# Minibinder design against a pyridoxamine 5'-phosphate oxidase family protein

The target is a pyridoxamine 5'-phosphate oxidase family protein from a Chloroflexota bacterium.

Target sequence: MTSPRAGRPHMPGYGIATGQEGILPWEWAQKRLENTRNYFVVSSRPDGRPHVMPVWALWLDGLLWFSTARTSTKARNLLANPQISVAVEHGDEAVILEGTAIVEEDHDVLEPVWAAYKAKYEWDVTGESMFFVTPRLVFAFIESSEQFAATATRWRFL

Starting binder sequence: MLTKEERKFYKKAFTEMLEEVKDSEKNSDKSMRKLLKKAIKLLDEEDYSDEALEVYKRALIAVLMVY

Folding the sequences together gives this model.
Amino acid sequence: MTSPRAGRPHMPGYGIATGQEGILPWEWAQKRLENTRNYFVVSSRPDGRPHVMPVWALWLDGLLWFSTARTSTKARNLLANPQISVAVEHGDEAVILEGTAIVEEDHDVLEPVWAAYKAKYEWDVTGESMFFVTPRLVFAFIESSEQFAATATRWRFL
Amino acid sequence: MLTKEERKFYKKAFTEMLEEVKDSEKNSDKSMRKLLKKAIKLLDEEDYSDEALEVYKRALIAVLMVY
Repeated sequence: MTSPRAGRPHMPGYGIATGQEGILPWEWAQKRLENTRNYFVVSSRPDGRPHVMPVWALWLDGLLWFSTARTSTKARNLLANPQISVAVEHGDEAVILEGTAIVEEDHDVLEPVWAAYKAKYEWDVTGESMFFVTPRLVFAFIESSEQFAATATRWRFL
Repeated sequence: MLTKEERKFYKKAFTEMLEEVKDSEKNSDKSMRKLLKKAIKLLDEEDYSDEALEVYKRALIAVLMVY
């Protein structure tokens, strides 16, 4: 899998460090994406109003997978506009992913995903299509007066 | 411990969701039906053991996080 390019978020006035020292390793973000239980997905309604709802999700092979009813507002929004933002539930060690959400329907691709999702949540979605999120940008922030400015990190995917 | 009003509210909510998924062959809906039936039975038994409370929480969370 391709490693993203690490850098700094653009936040003038916050004192964000400008050099490479203190940039969090991508593994820091991956661990949190993998180990978080609840996620917030943000989608856009047809008129542009945001929609935010919690989901169960699985970080596997560099993609974030989630299941939701196809009739749900979040699913209808994403089918019309695949742009998505996802935040892990922890605000004190925040990981925020921006990317696109696409429905996967190939059962061969989904088989290991269904198995891992069932293992994570003890909930069986076998046989169902699922959304997968391909990240474009990932942000990380630590809520600490000593660490925030030094460690604020942005990862960019090609 | 739930009040009489709270038991009635949750039983109604679980029963309505059970009706929504009653004929589905999707694995997630089968799991939901099994969980909701168990939750309703435990509410009727007024079971508030730690095991029963976990069933109630799991039913509510699954509806929110998967649907």

All structures and effects on binding described here are computed estimates, and none has been measured.

## Candidate 1: p.Asn27Asp

This substitution puts a negative charge in the binder's second helix. The starting design has no reliable placement on the target, so Asn27 has no assignable contacts.

The candidate is predicted to bind more weakly and is dropped. Its placement is also uncertain, leaving no contacts to explain the loss.

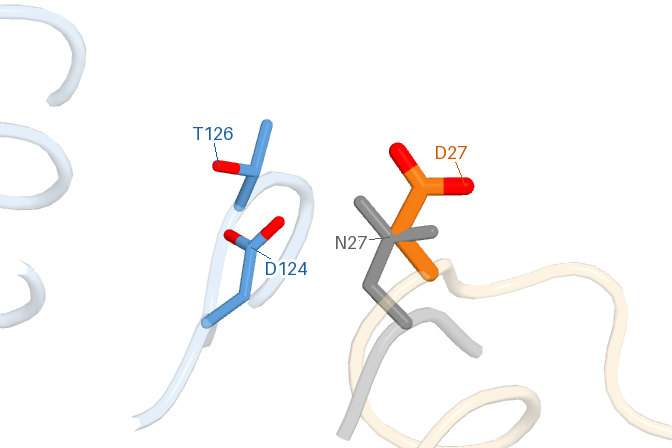
Binder p.Asn27Asp with target Asp124 and Thr126, showing the old side chain in gray, the new one in orange and target residues in blue. Each close-up shows one of several predicted models, with close polar atoms joined by dashes; some don't hold up in repeat predictions, and the text doesn't count them.

## Candidate 2: p.Ser31Trp, p.Leu35Ala, p.Met65Glu, p.Tyr67Gln

Binder Ser31 and Leu35 lie in the second helix, Met65 in the third and Tyr67 at the C-terminus. None has known partners in the starting design.

The result is a predicted loss, so the parent sequence stays. The binding mode remains unresolved, and no single substitution can be blamed.

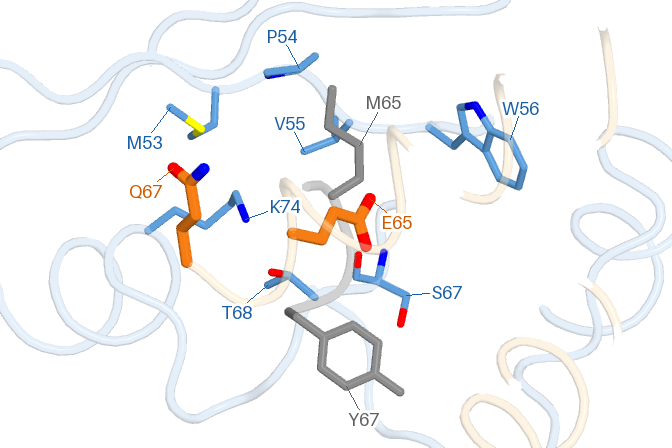
Binder p.Met65Glu and p.Tyr67Gln with target Met53 to Trp56, Thr68 and Lys74, the old binder superposed on the new pose.

## Candidate 3: p.Ser31Thr

Binder Ser31, still without defined contacts, gains a methyl group and keeps its hydroxyl.

Predicted binding is essentially unchanged, and the substitution is not kept. With neither version reliably docked, this says little about the position.

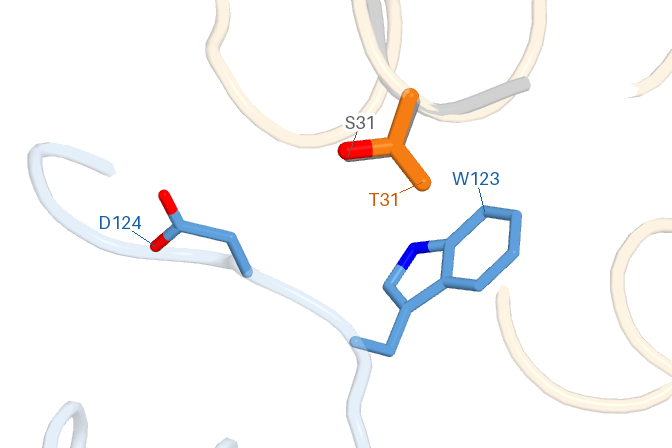
Binder p.Ser31Thr with target Trp123 and Asp124.

## Candidate 4: p.Arg58Asp

This substitution reverses a charge in the binder's third helix, where Arg58 has no established partner.

It gives a large predicted gain and becomes the parent sequence. The binder now docks in a defined position, with Asp58 forming a salt bridge to target Arg37 and resting against target Trp56. The likely reason is that repulsion between arginines has been replaced by attraction.

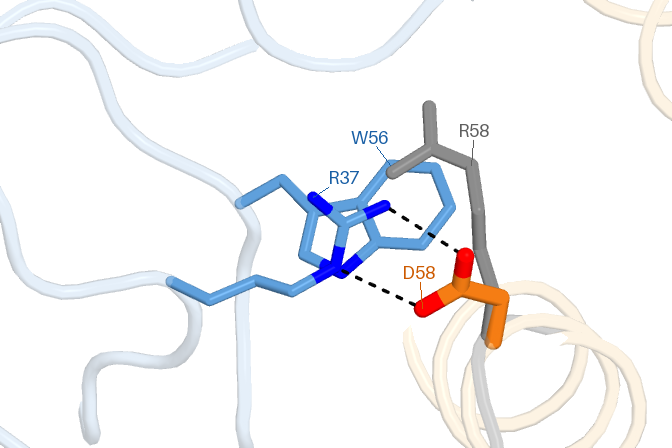
Binder p.Arg58Asp with target Arg37 and Trp56, the old binder superposed on the new pose.

## Candidate 5: p.Val66Asn

Binder Val66, at the end of the third helix, only grazes target Ser72. The substitution offers a polar amide in its place.

Predicted binding is improved, and Asn66 is carried forward. It lies against target Ala69 and hydrogen-bonds to that residue's backbone, which a valine side chain cannot do. Binder Met65 also gains contact with target Trp123, and binder Tyr67 with target His51 and Met53. The hydrogen bond probably helps seat the whole helix end.

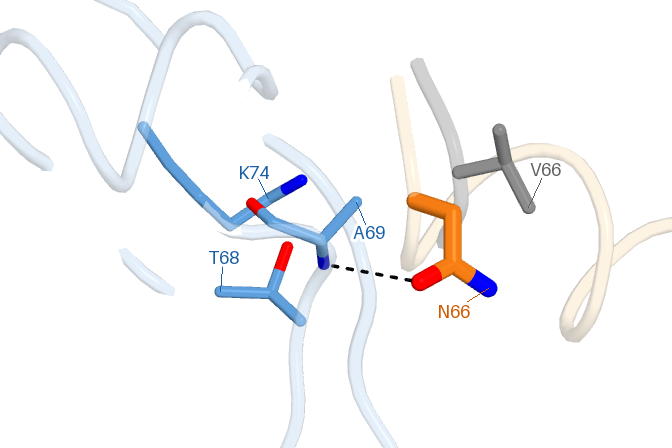
Binder p.Val66Asn with target Thr68, Ala69 and Lys74.

## Candidate 6: p.Asn27Met, p.Leu35Ala, p.Met65Tyr, p.Tyr67His

Binder Asn27 touches target Asp124 and hydrogen-bonds to the Thr126 backbone, while binder Leu35 meets target Trp123. Binder Met65 contacts target Val55, Trp56 and Trp123, and binder Tyr67 contacts target His51 and Met53. The backbone of these last two binder residues bonds to target Thr68, Thr73 and Lys74.

The candidate is predicted to bind much more weakly and is discarded. It no longer docks reliably. Disturbing both contact helices may be too much, though the individual effects cannot be separated.

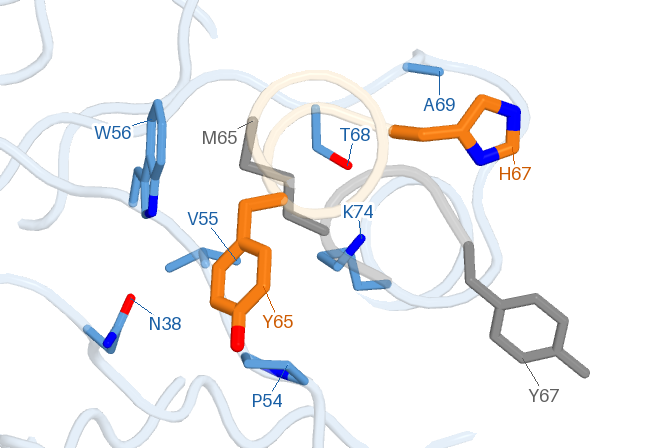
Binder p.Met65Tyr and p.Tyr67His with target Asn38, Pro54 to Trp56, Thr68, Ala69 and Lys74.

## Candidate 7: p.Ser28Thr

Binder Ser28, early in the second helix, makes a backbone-to-backbone hydrogen bond with target Asp124. Both its hydroxyl and its backbone bond to target Glu128.

A large predicted loss follows, and serine stays. Thr28 touches target Val125 and Glu128 but makes none of those hydrogen bonds. Binder Lys26 also loses target Glu128, and binder Tyr67 loses its backbone bond to target Thr73. The extra methyl group probably prevents the close approach this target loop requires.

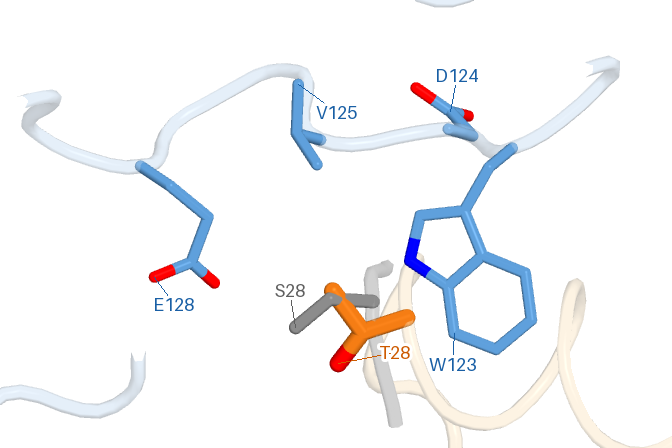
Binder p.Ser28Thr with target Trp123, Asp124, Val125 and Glu128.

## Candidate 8: p.Leu35Phe

Binder Leu35 sits against target Trp123, and the substitution puts a larger, aromatic side chain there.

Predicted binding is sharply reduced, so the parent sequence is retained. Phe35 reaches both Trp56 and Trp123 of the target, but binder Leu64 loses contact with target Met53. With the surrounding residues as they are, the ring may push the third helix out of place.

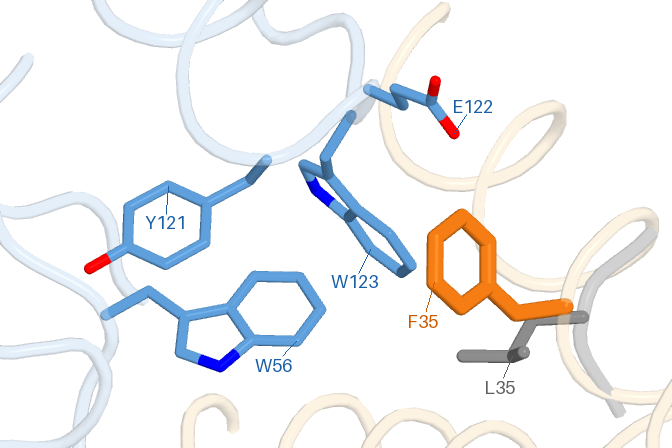
Binder p.Leu35Phe with target Trp56, Tyr121, Glu122 and Trp123.

## Candidate 9: p.Leu35Gly, p.Met65Phe, p.Asn66Glu, p.Tyr67Arg

Binder Leu35 and Met65 both touch target Trp123, with Met65 also covering Val55 and Trp56. Binder Asn66 bonds to the target's Ala69 backbone, and binder Tyr67 lies against target His51 and Met53.

This set produces a large predicted loss and is not kept. The binder's position becomes uncertain. Glycine removes a hydrophobic side chain and can destabilize a helix, and glutamate lacks asparagine's hydrogen-bond donor, but neither effect is isolated here.

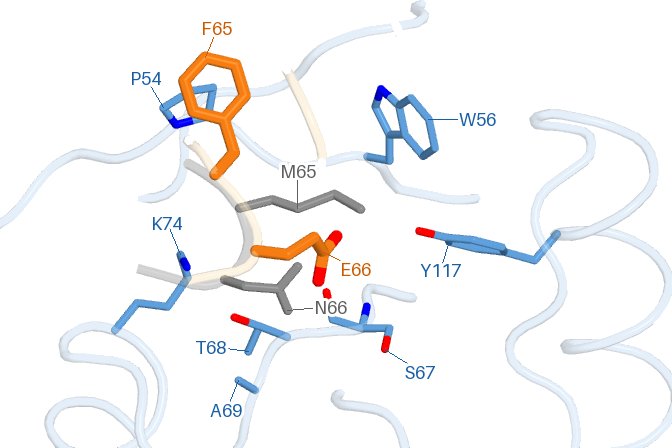
Binder p.Met65Phe and p.Asn66Glu with target Pro54, Trp56, Thr68, Ala69, Lys74 and Tyr117.

## Candidate 10: p.Asn27Tyr, p.Ser31Pro, p.Leu64Ser, p.Tyr67His

Binder Asn27 and Ser31 hydrogen-bond to the target backbone at Thr126 and Asp124, respectively, and Ser31 also touches Trp123. Binder Leu64 covers target Met53 and Pro54, while binder Tyr67 meets target His51 and Met53.

Binding is predicted to be far weaker, and the parent sequence stands. No dependable docking remains. Proline may distort the second helix, and serine gives up leucine's hydrophobic surface, although any of the substitutions could contribute.

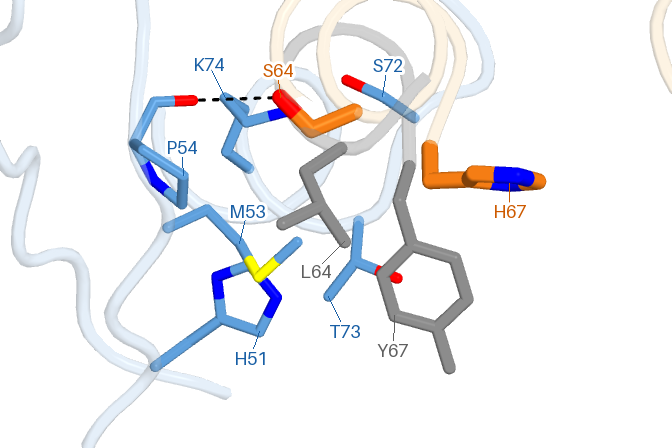
Binder p.Tyr67His and p.Leu64Ser with target His51, Met53, Pro54 and Ser72 to Lys74.

## Candidate 11: p.Ser31Ile, p.Asp58Tyr, p.Ile61Ser, p.Asn66Ile

Binder Ser31, Asp58 and Asn66 make polar bonds to target Asp124, Arg37 and Ala69, respectively. Binder Ile61 nestles against target Asn38, Pro54 and Trp56.

Predicted binding is greatly reduced, and the candidate is set aside. Its placement is unresolved. The set undoes both earlier gains and makes a hydrophobic contact residue polar, which plausibly explains the loss without singling out a cause.

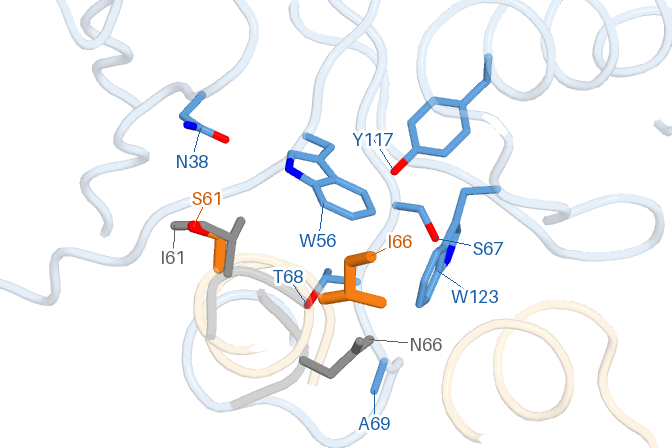
Binder p.Asn66Ile and p.Ile61Ser with target Asn38, Trp56, Thr68, Ala69, Tyr117 and Trp123, the variant superposed on the earlier design's pose.

## Candidate 12: p.Tyr67Ser

The binder's terminal Tyr67 touches target His51 and Met53, and its backbone bonds to target Thr73 and Lys74. This substitution removes the ring.

The outcome is a large predicted loss, and tyrosine stays in the parent sequence. The candidate has no settled position on the target, suggesting that the ring helps hold the C-terminus in this particular sequence.

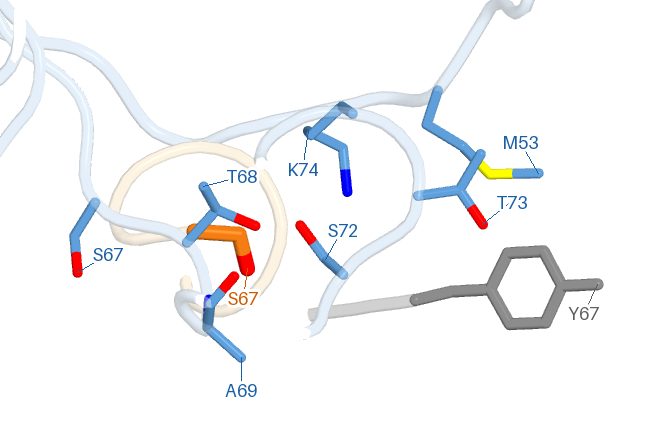
Binder p.Tyr67Ser with target Met53, Thr68, Ala69 and Ser72 to Lys74, the variant superposed on the earlier design's pose.

## Candidate 13: p.Leu35Phe, p.Glu45Lys, p.Met65Gln, p.Tyr67Ser

Binder Leu35 touches target Trp123, while binder Glu45, in the second helix, has no persistent partner. Binder Met65 contacts target Val55, Trp56 and Trp123, and binder Tyr67 contacts target His51 and Met53.

The candidate is predicted to bind more tightly, and all four substitutions enter the parent sequence. Phe35 contacts target Trp56, Glu122 and Trp123. Gln65 gives up Trp123 but still touches Val55 and Trp56, keeps its backbone bonds to Thr68 and Lys74, and adds a hydrogen bond to the Trp56 backbone. Binder Ser67 retains only the backbone bond to target Lys74, and Lys45 makes no steady contact. Binder Lys57 gains a salt bridge to target Glu89.

Both p.Leu35Phe and p.Tyr67Ser give large predicted losses alone, so context matters. Gln65 may leave room for the phenylalanine and make the tyrosine dispensable, but no candidate tests it separately.

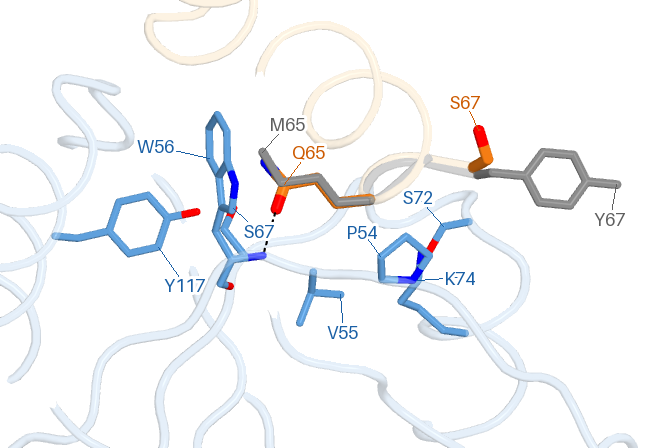
Binder p.Met65Gln and p.Tyr67Ser with target Pro54 to Trp56, Ser72, Lys74 and Tyr117.

## Candidate 14: p.Lys8Glu

This substitution reverses the charge of binder Lys8, a first-helix residue with no lasting target contact.

Predicted binding is about the same, and lysine is retained. Glu8 finds no partner either, probably because it lies too far from the target.

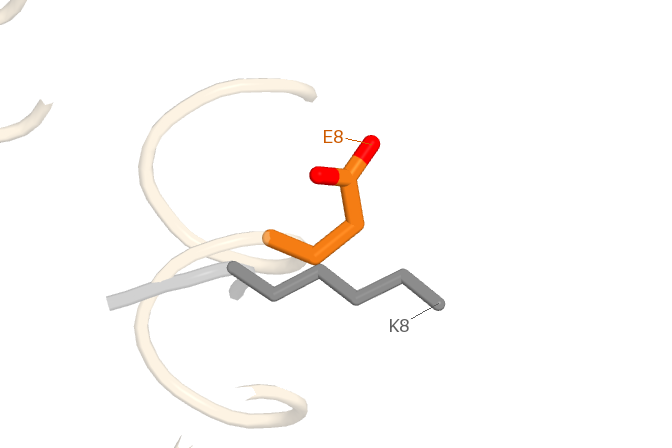
Binder p.Lys8Glu, with no target residue close enough to draw.

## Candidate 15: p.Asp50Glu

Binder Asp50, early in the third helix, makes no steady contact with the target. Glutamate lengthens the side chain.

There is no appreciable predicted change, so the parent sequence stays. Glu50 keeps the same charge and remains outside the interface, which likely explains the tie.

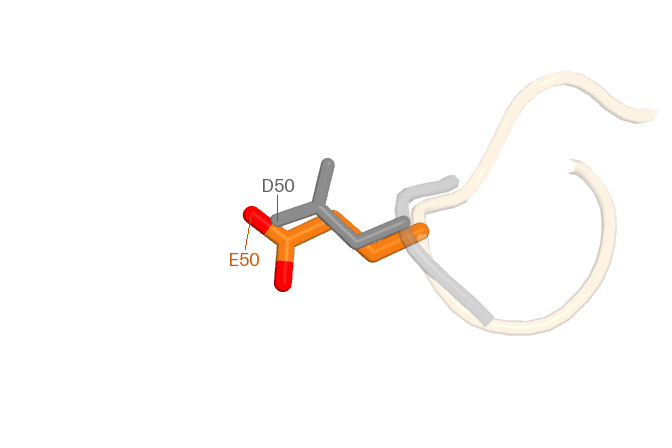
Binder p.Asp50Glu, with no target residue close enough to draw.

## Candidate 16: p.Asn27Ser

Binder Asn27 rests on target Asp124 and hydrogen-bonds to the Thr126 backbone. Serine is smaller but also polar.

Predicted binding is effectively unchanged, and asparagine stays. Ser27 preserves both interactions, touches target Val125 and adds a backbone bond to target Glu128. Either small, neutral side chain seems adequate, and the added contacts bring no evident benefit.

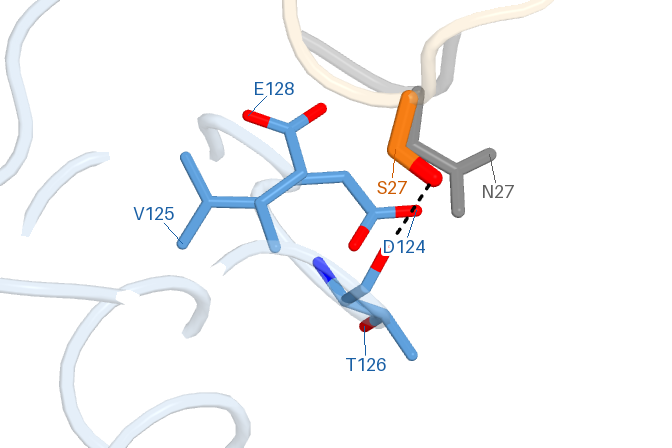
Binder p.Asn27Ser with target Asp124, Val125, Thr126 and Glu128.

## Candidate 17: p.Lys57Val

Binder Lys57, in the third helix, forms a salt bridge with target Glu89. Valine is short and uncharged.

The candidate is predicted to bind much more weakly and is dropped. Val57 only brushes target Asn38. Losing the salt bridge is the likeliest cause, though valine also suits a helix less well.

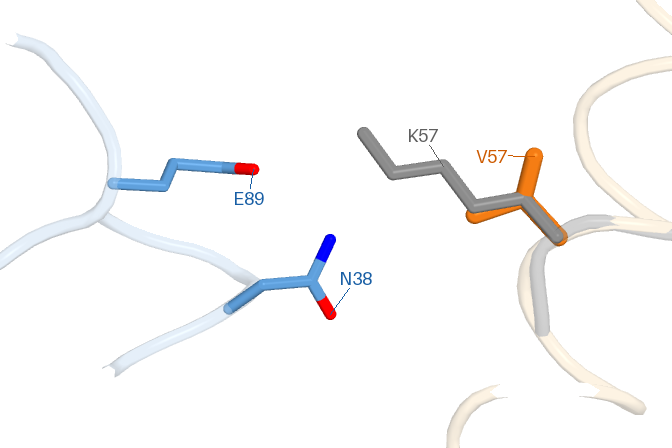
Binder p.Lys57Val with target Asn38 and Glu89.

## Candidate 18: p.Phe35Trp

Binder Phe35 contacts target Trp56, Glu122 and Trp123. The substitution enlarges its ring system.

Predicted binding is reduced, so phenylalanine is kept. Trp35 still touches Trp123 and hydrogen-bonds to the Glu122 backbone, but loses Trp56. The indole probably fits less well between the target's tryptophans, and its hydrogen bond does not appear to compensate.

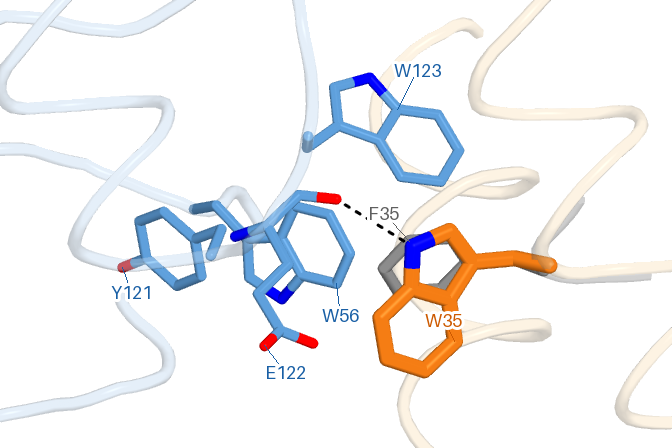
Binder p.Phe35Trp with target Trp56, Tyr121, Glu122 and Trp123.

## Resulting design

Candidate 13 is the best overall, with a confidently modelled interface and a large predicted gain over the start. It carries p.Leu35Phe, p.Glu45Lys, p.Arg58Asp, p.Met65Gln, p.Val66Asn and p.Tyr67Ser.

Final binder sequence: MLTKEERKFYKKAFTEMLEEVKDSEKNSDKSMRKFLKKAIKLLDKEDYSDEALEVYKDALIAVLQNS

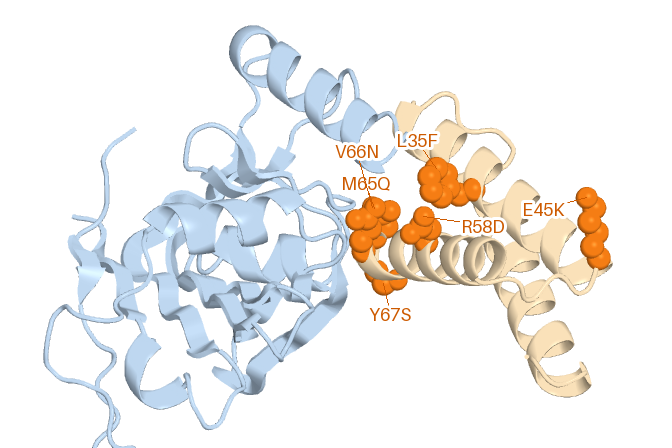
The whole final complex, with the target in pale blue, the binder in pale orange and side chains that differ from the start as orange spheres.

## What this target wants from a binder

The predictions favor complementary charges on the binder's third helix: Asp58 for target Arg37 and Lys57 for target Glu89. Hydrophobic binder residues Met32, Phe35, Ile61, Ala62 and Leu64 cover the target surface formed by Met53, Pro54, Trp56 and Trp123, although only position 35 is tested alone.

Around this core, the predictions favor neutral polar side chains that bond to target backbone. Binder Gln65 reaches Trp56 and Asn66 reaches Ala69. Along the target loop from Asp124 to Glu128, the binder is modelled with serine at 28 and 31, and either asparagine or serine at 27. Binder positions 8 and 50 appear to matter little.

The predictions argue against arginine at binder position 58, valine at 57, threonine at 28 and tryptophan at 35. They also caution against adopting binder Phe35 or Ser67 alone, since these are favored only together with Gln65 and Lys45.